# A minibinder against a Clostridium helix-turn-helix domain protein

The target was a helix-turn-helix domain protein from Clostridium.

Target sequence: MKLCRNLFGDIIKNKRVILNLSQEELVAKLNLLGLEINQSDLSRIESLKRPLYDYELYCFCKILDINIDQFISYDMTTLLSEITMK

Starting binder sequence: SLLRALEYLSQVYYAFILALGFYRAARREGDEEEVEEYIRRLRRYKELFDRAVEVIEIIAEKLGEPLSEEQREEIREERSKVEASFEEVERELS

Computed backbone of the complex, before any changes:
Amino acid sequence: MKLCRNLFGDIIKNKRVILNLSQEELVAKLNLLGLEINQSDLSRIESLKRPLYDYELYCFCKILDINIDQFISYDMTTLLSEITMK
Amino acid sequence: SLLRALEYLSQVYYAFILALGFYRAARREGDEEEVEEYIRRLRRYKELFDRAVEVIEIIAEKLGEPLSEEQREEIREERSKVEASFEEVERELS
């Protein structure tokens, strides 16, 4: 398991809200998967104030049906255009 | 810029880690279709990751924007994890 920088809280919150889930309801679903977190943990995750373990991030993606590609905000072509290979 | 390249690297790294988790789950469940899907994603994210590291090294060297020791160590750890994990996946497919 590995502690990851929290680049994901906004996406997690947006998906939860779209699915019309309270933080407590999402916590309950995560607990059923065996992830031990509480509402305070989730609140901090969503506000980018708490890092995540990789197994926690996996659980969020599974419960919220998040497309992994949503975590990549740039495409490689754009990034390469910014690089001075000129 | 260097900061945007580093952010991109982190995003691709975590995409790889997530795909690895889904790959492992699909393997355990015997879901062959999901295994193939996440193998494709793992290969794509590995490619993006390796390219991003190359770009970052070029930026740091060519533009005189040196990486901090903390940034170098983070990249080293991520590269090691990606390489080891990808090699393990490839062995499992053979």
């Amino acid at each position: 398991m590995k502690l990851c920088r929290n680049l994901f809280g906004d996406i997690i919150k947006n998906k939860r809200v779209i699915l019309n889930l309270s933080q407590e309801e999402l916590v309950a679903k995560l607990n059923l998967l065996g992830l031990e977190i509480n509402q305070s943990d989730l609140s901090r995750i969503e506000s980018l104030k708490r890092p995540l373990y990789d197994y926690e991030l996996y659980c969020f993606c599974k419960i919220l049906d998040i497309n992994i590609d949503q975590f990549i905000s740039y495409d490689m072509t754009t990034l390469l255009s910014e690089i001075t290979m000129k | 810029s260097l900061l945007r390249a580093l952010e991109y690297l982190s995003q691709v790294y975590y995409a790889f880690i997530l795909a690895l988790g889904f790959y492992r789950a699909a393997r355990r469940e015997g879901d062959e279709e999901e295994v193939e899907e996440y193998i494709r994603r793992l290969r794509r994210y590995k490619e993006l990751f390796d390219r991003a590291v190359e770009v970052i090294e070029i930026i740091a060297e060519k533009l005189g924007e040196p990486l901090s020791e903390e940034q170098r160590e983070e990249i080293r750890e991520e590269r090691s994890k990606v390489e080891a994990s990808f090699e393990e996946v490839e062995r499992e497919l053979s």

All structures and effects described here were computed, and none was measured in an experiment.

## The central face of helix 1 and its margins

The first mutant changed binder leucine 18 to valine and glycine 21 to leucine. Leu18 had rested against target Leu57, Cys61, Ile68 and Phe71, while Gly21 only grazed target Tyr58. The result was a large predicted gain, and this became the best design so far. Val18 kept all those partners except Cys61, and Leu21 lay against target Asp54 and Tyr58. Leucine probably filled space that glycine had left empty, although the two edits were not tested separately.

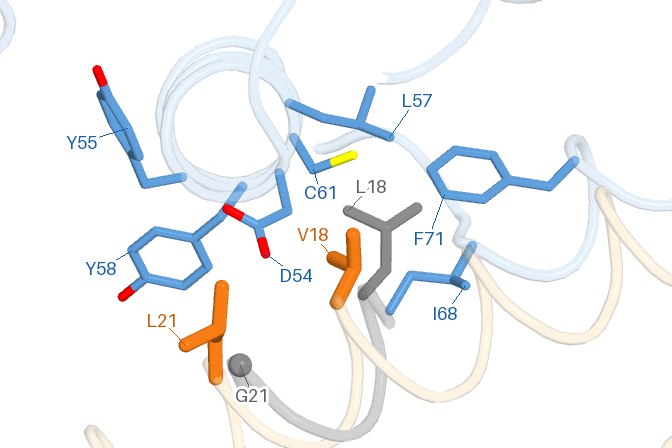
Leucine 18 to valine and glycine 21 to leucine near target Leu57, Tyr58, Ile68 and Phe71, with old side chains gray, new ones orange and target residues blue. Throughout, dashed lines are the polar contacts of just the one model drawn; the description keeps to bonds found in a majority of the models.

The next mutant combined arginine 4 to lysine, glutamate 29 to aspartate and glutamate 87 to alanine. Only Arg4 had engaged the target, at Tyr74 and Glu82. Predicted affinity was essentially unchanged, and the edits were dropped. Lys4 retained the salt bridge to Glu82, which may have sufficed.

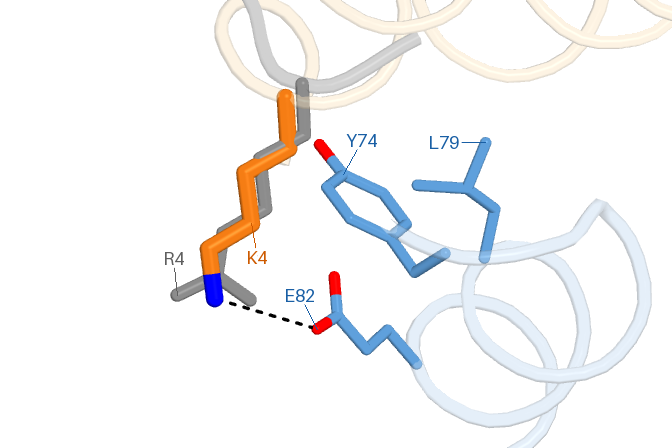
Arginine 4 to lysine beside target Tyr74, Leu79 and Glu82.

Valine 12 to lysine, leucine 48 to arginine and isoleucine 59 to phenylalanine followed. Val12 had touched target Ile72, Leu48 had brushed Ile72 and Met76, and Ile59 had met Ile83. A large predicted loss ruled this mutant out. Lys12 and Arg48 both paired with target Asp69, and Phe59 added target Leu79, but binder Ala15 and Val18 lost target Phe71. Crowding charges beside the hydrophobic core may have cost more than the salt bridges returned.

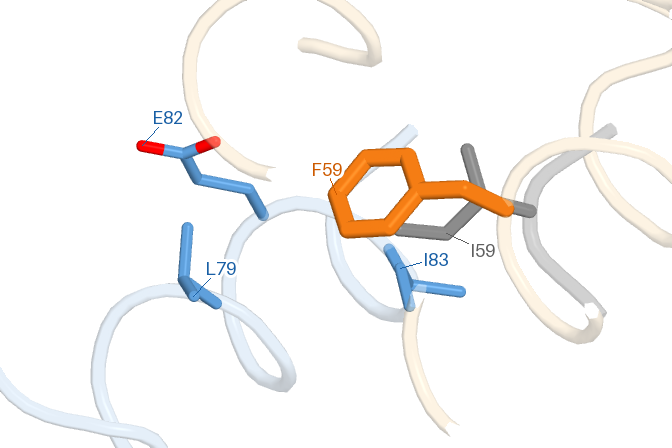
Isoleucine 59 to phenylalanine beside target Leu79, Glu82 and Ile83.

## Binder position 11 and the neighbouring helix 2

One mutant carried glutamine 11 to histidine, tyrosine 14 to tryptophan and phenylalanine 22 to valine. Gln11 had hydrogen-bonded to the backbone and side chain of target Ser73. Tyr14 had touched target Cys4, Phe8 and Phe71, and Phe22 had spanned target Tyr58, Cys61, Lys62 and Ile68. Predicted affinity decreased sharply, and the mutant was discarded. His11 made neither hydrogen bond, Trp14 shifted toward target Leu3 and Asp54, and Val22 reached only Tyr58. Both polar anchoring and hydrophobic coverage appeared to suffer.

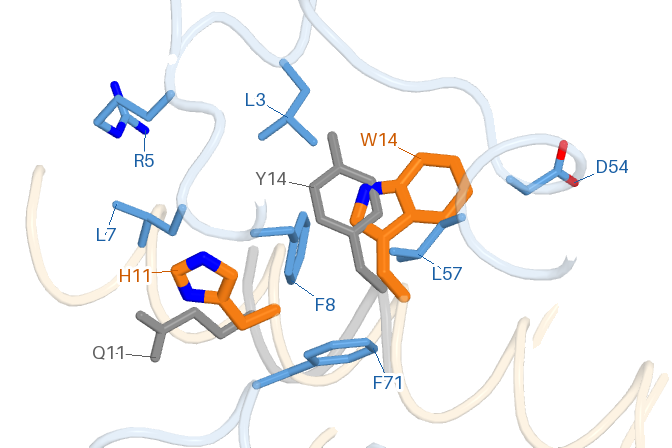
Tyrosine 14 to tryptophan and glutamine 11 to histidine among target Leu3, Leu7, Phe8, Asp54 and Phe71.

Valine 55 to leucine was paired with glutamine 71 to aspartate. Val55 had contacted target Met76 and Leu80, while binder Gln71 had no lasting partner. The prediction hardly moved, so neither edit was kept. Leu55 traded Leu80 for target Leu79 and Ile83, apparently an even hydrophobic exchange.

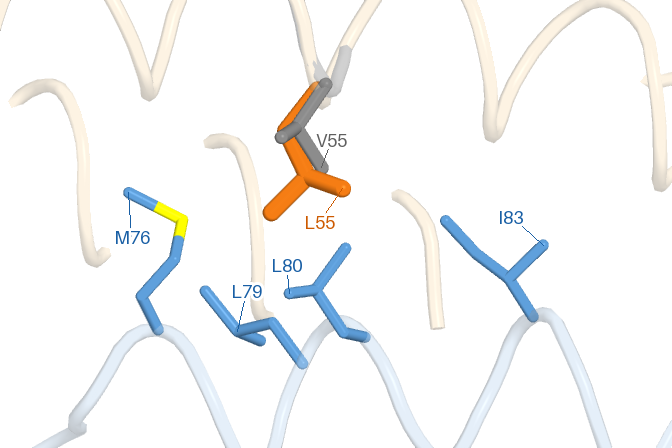
Valine 55 to leucine beside target Met76, Leu79, Leu80 and Ile83.

Glutamine 11 to isoleucine came with leucine 48 to aspartate and glutamate 77 to asparagine. Gln11 had bonded to target Ser73, Leu48 had skimmed target Ile72 and Met76, and Glu77 had been free of the target. This gave a predicted loss and was not retained. Ile11 touched target Leu7, Phe71 and Ile72, while Asp48 and Asn77 engaged nothing. The missing Ser73 hydrogen bonds were again a plausible cause.

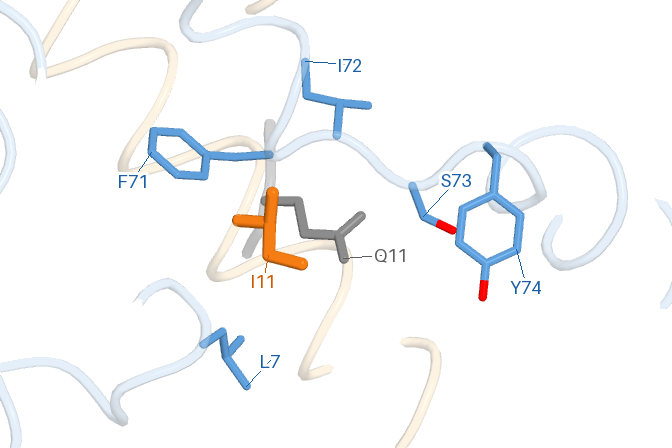
Glutamine 11 to isoleucine near target Leu7, Phe71, Ile72 and Ser73.

## The polar rim and the outer contacts

Glutamate 7 to aspartate, isoleucine 17 to arginine and lysine 81 to arginine were introduced together. Glu7 had grazed target Tyr74, Ile17 had leaned on target Asp54, and Lys81 had no partner. Predicted affinity increased, making this the best design so far. Asp7 formed a salt bridge with target Arg5 and touched Leu7, while Arg17 paired with Asp54. Arg81 stayed uninvolved, so matching the two target charges was the likely benefit.

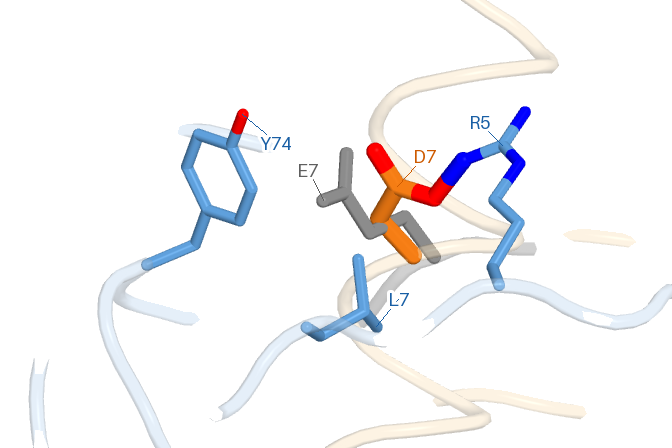
Glutamate 7 to aspartate beside target Arg5, Leu7 and Tyr74.

The following mutant changed arginine 4 to proline and tyrosine 45 to histidine. Arg4 had paired with target Glu82, and Tyr45 had covered target Ile68 and Ile72 while hydrogen-bonding to Asp69. The pair was set aside after a predicted loss. Pro4 touched target Tyr74 but gave up the salt bridge, and His45 kept a bond to Asp69 but left both isoleucines. Reduced burial, or proline straining the helix, could explain the result.

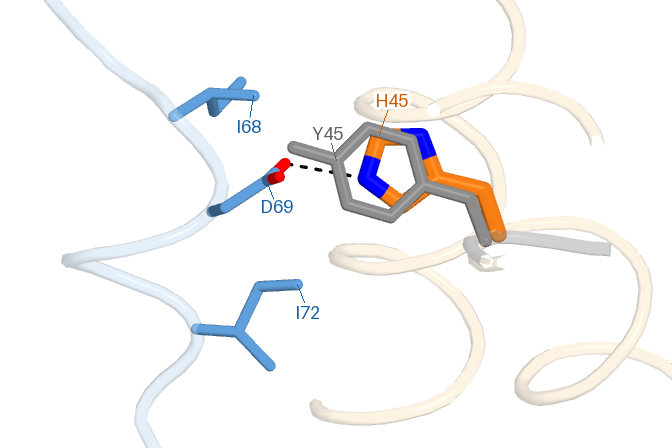
Tyrosine 45 to histidine beside target Ile68, Asp69 and Ile72.

Tyrosine 14 to phenylalanine was combined with isoleucine 59 to valine and glutamate 74 to lysine. Tyr14 had contacted target Lys2, Phe8 and Asp54, Ile59 had met target Ile83, and Glu74 had brushed target Lys2 and Leu3. Predicted affinity held steady, and the edits were not adopted. Phe14 kept its partners and added target Cys4, Val59 still reached Ile83, and Lys74 engaged nothing. The ring at position 14 seemed to matter more than its hydroxyl.

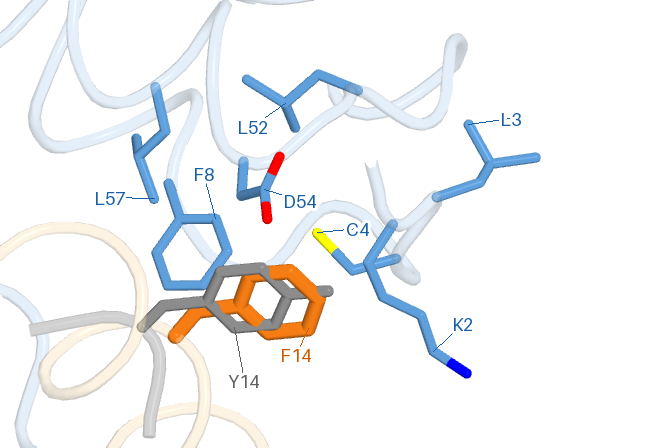
Tyrosine 14 to phenylalanine near target Lys2, Cys4, Phe8 and Asp54.

Alanine 5 to glycine and glutamine 71 to methionine altered one residue that grazed target Leu79 and another with no partner. No appreciable change was predicted, and both were dropped. Gly5 and Met71 remained just as peripheral.

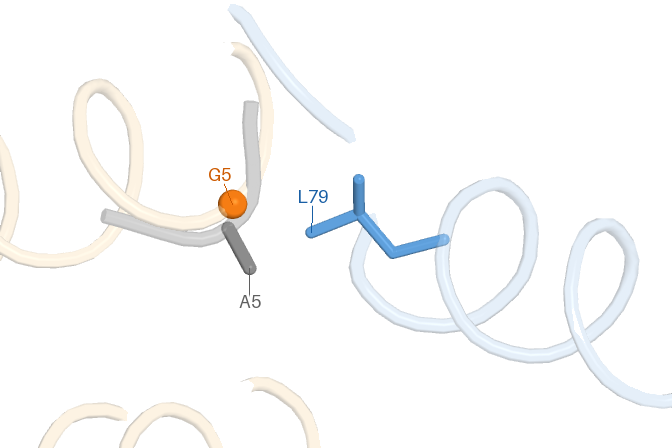
Alanine 5 to glycine beside target Leu79.

Next came serine 1 to methionine, leucine 48 to lysine and valine 55 to leucine. The Ser1 backbone had bonded to target Glu82, Leu48 had skimmed target Ile72 and Met76, and Val55 had touched target Leu80. Predicted affinity stayed level, leaving the best design so far in place. Met1 reached target Ile83, Lys48 grazed Ile72 and Leu55 kept Leu80, suggesting a tolerant edge.

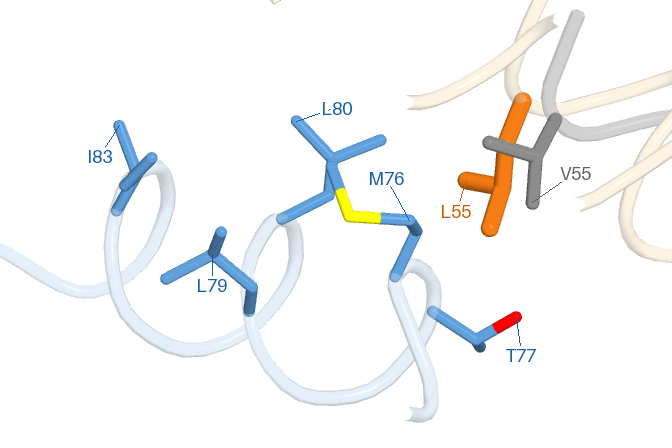
Valine 55 to leucine near target Met76, Leu79, Leu80 and Ile83.

## Helix 1 opposite target Leu7, Tyr58 and Ile68

Serine 10 to lysine, alanine 19 to isoleucine and isoleucine 58 to methionine formed another mutant. Ser10 and Ala19 had lightly contacted target Leu7 and Ile68, respectively, and binder Ile58 had rested on target Ile83. The predicted loss was large, and the mutant was rejected. Lys10 found no partner and Met58 kept Ile83. Ile19 pressed against Ile68, while binder Gln11 lost target Phe71 and binder Val12 and Ala15 lost target Ile72. Bulk at position 19 may have wedged the helix away.

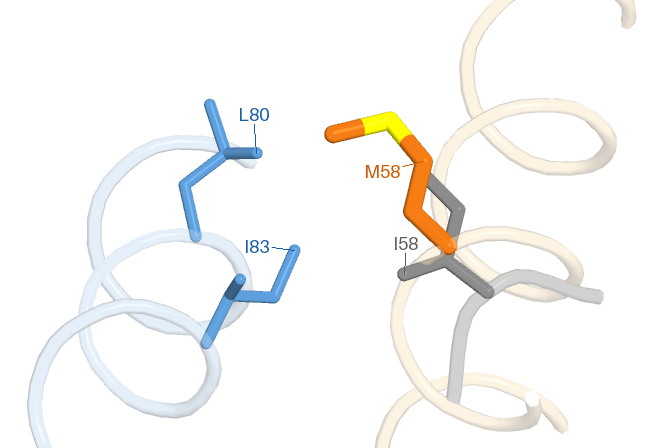
Isoleucine 58 to methionine beside target Leu80 and Ile83.

Arginine 4 to tyrosine, serine 10 to tyrosine and valine 18 to histidine were then tested. Arg4 had paired with target Glu82, Ser10 had brushed target Leu7, and Val18 had sat among target Leu57, Tyr58, Ile68 and Phe71. Predicted affinity decreased greatly, so none was kept. Tyr4 met target Leu79 and Tyr10 met target Arg5 and Leu7, but His18 lost Tyr58 and Phe71, and binder Gln11 lost several contacts. A polar ring probably suited the hydrophobic pocket poorly.

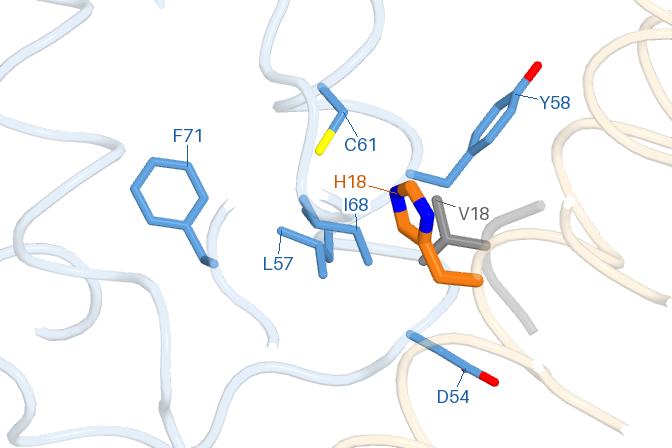
Valine 18 to histidine among target Leu57, Tyr58, Cys61, Ile68 and Phe71.

Alanine 19 to phenylalanine and alanine 52 to isoleucine enlarged residues that had grazed target Ile68 and Met76, respectively. A large predicted loss followed, and both were discarded. Each new side chain met its neighbour more fully, yet binder Gln11 and Val18 lost target Phe71, and binder Val12 lost target Ile72. The resemblance to the Ile19 mutant again suggested crowding.

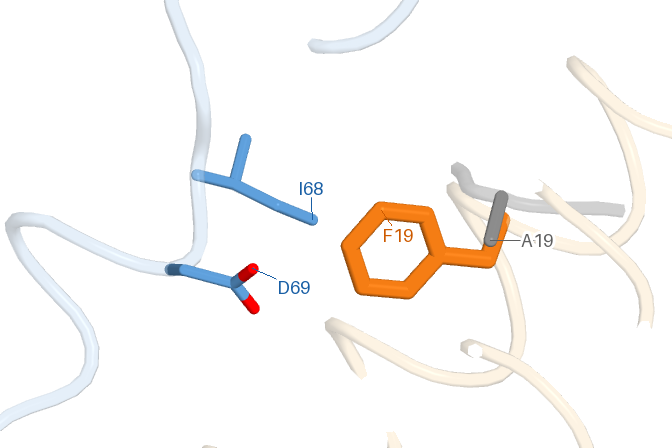
Alanine 19 to phenylalanine beside target Ile68 and Asp69.

Aspartate 7 to glutamate accompanied alanine 19 to glycine and isoleucine 59 to histidine. Asp7 had paired with target Arg5, Ala19 had skimmed target Ile68, and Ile59 had touched target Ile83. The prediction was about the same, and the edits were not carried forward. Gly19 and His59 kept their contacts, but Glu7 lost the salt bridge. This hinted that Arg17 had contributed more than Asp7 to the earlier predicted gain.

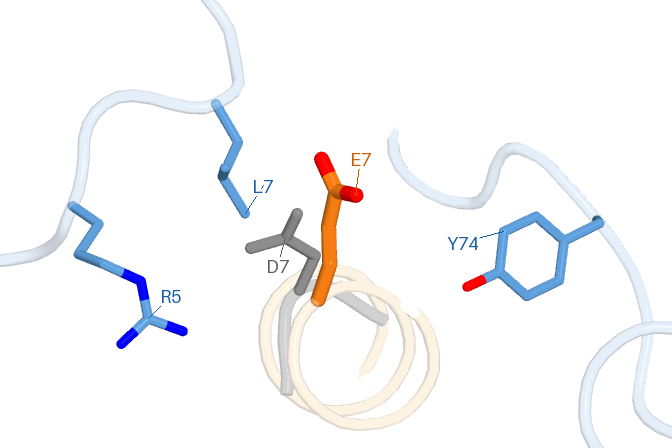
Aspartate 7 to glutamate beside target Arg5, Leu7 and Tyr74.

Serine 1 to methionine was also combined with serine 10 to isoleucine and alanine 25 to glutamate. Ser1 had bonded through its backbone to target Glu82, while Ser10 and Ala25 had only brushed target Leu7 and Tyr58, respectively. A predicted gain made this the best design so far. Met1 touched target Leu79, and Ile10 lay against target Arg5 and Leu7. Glu25 hydrogen-bonded to Tyr58 and formed a salt bridge with target Lys62, although binder Gln11 kept only its bond to the target Ser73 backbone. Because Met1 had appeared in a neutral mutant, Ile10 and Glu25 were the likelier contributors.

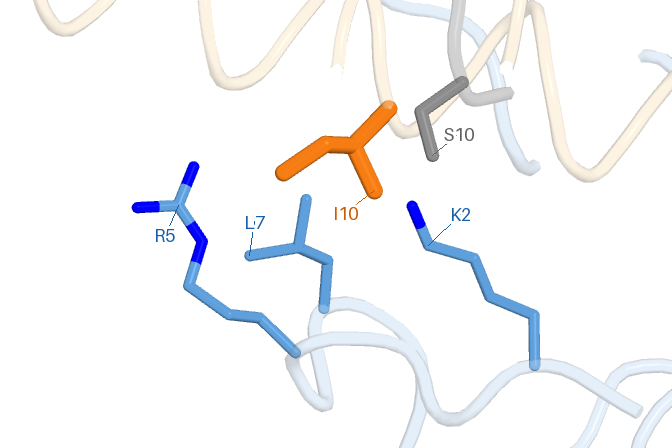
Serine 10 to isoleucine beside target Lys2, Arg5 and Leu7.

## The interface as a whole

That mutant was the best overall, with a confidently modelled interface and a large predicted gain over the start. It carried Met1, Asp7, Ile10, Arg17, Val18, Leu21, Glu25 and Arg81.

Final binder sequence: MLLRALDYLIQVYYAFRVALLFYREARREGDEEEVEEYIRRLRRYKELFDRAVEVIEIIAEKLGEPLSEEQREEIREERSRVEASFEEVERELS

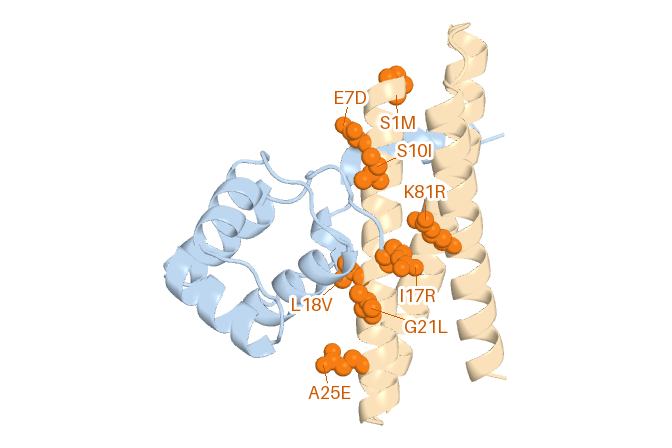
The final complex, with the target pale blue, the binder pale orange and side chains that differ from the start as orange spheres.

Because edits came in groups, preferences at single positions remained inferences. The predictions favored a hydrophobic binder face of Val18, Leu21 and Phe22 against target Leu57, Tyr58, Ile68 and Phe71. Around it, they favored Gln11 bonding to the target Ser73 backbone, tyrosine or phenylalanine at position 14 against target Phe8, and Tyr45 covering target Ile68 and Ile72. At the rim, they favored Arg17 opposite target Asp54, Glu25 opposite target Lys62 and Ile10 beside target Leu7, with weaker support for Asp7 opposite target Arg5. Binder positions 55 and 59 tolerated some variation.

The predictions disfavored anything bulky at binder position 19, a polar ring at 18, a charge at 12, smaller side chains at 22 or 45, and replacement of Gln11. Added contacts at the margins generally did not compensate when helix 1 lost its hold on target Phe71 and Ile72.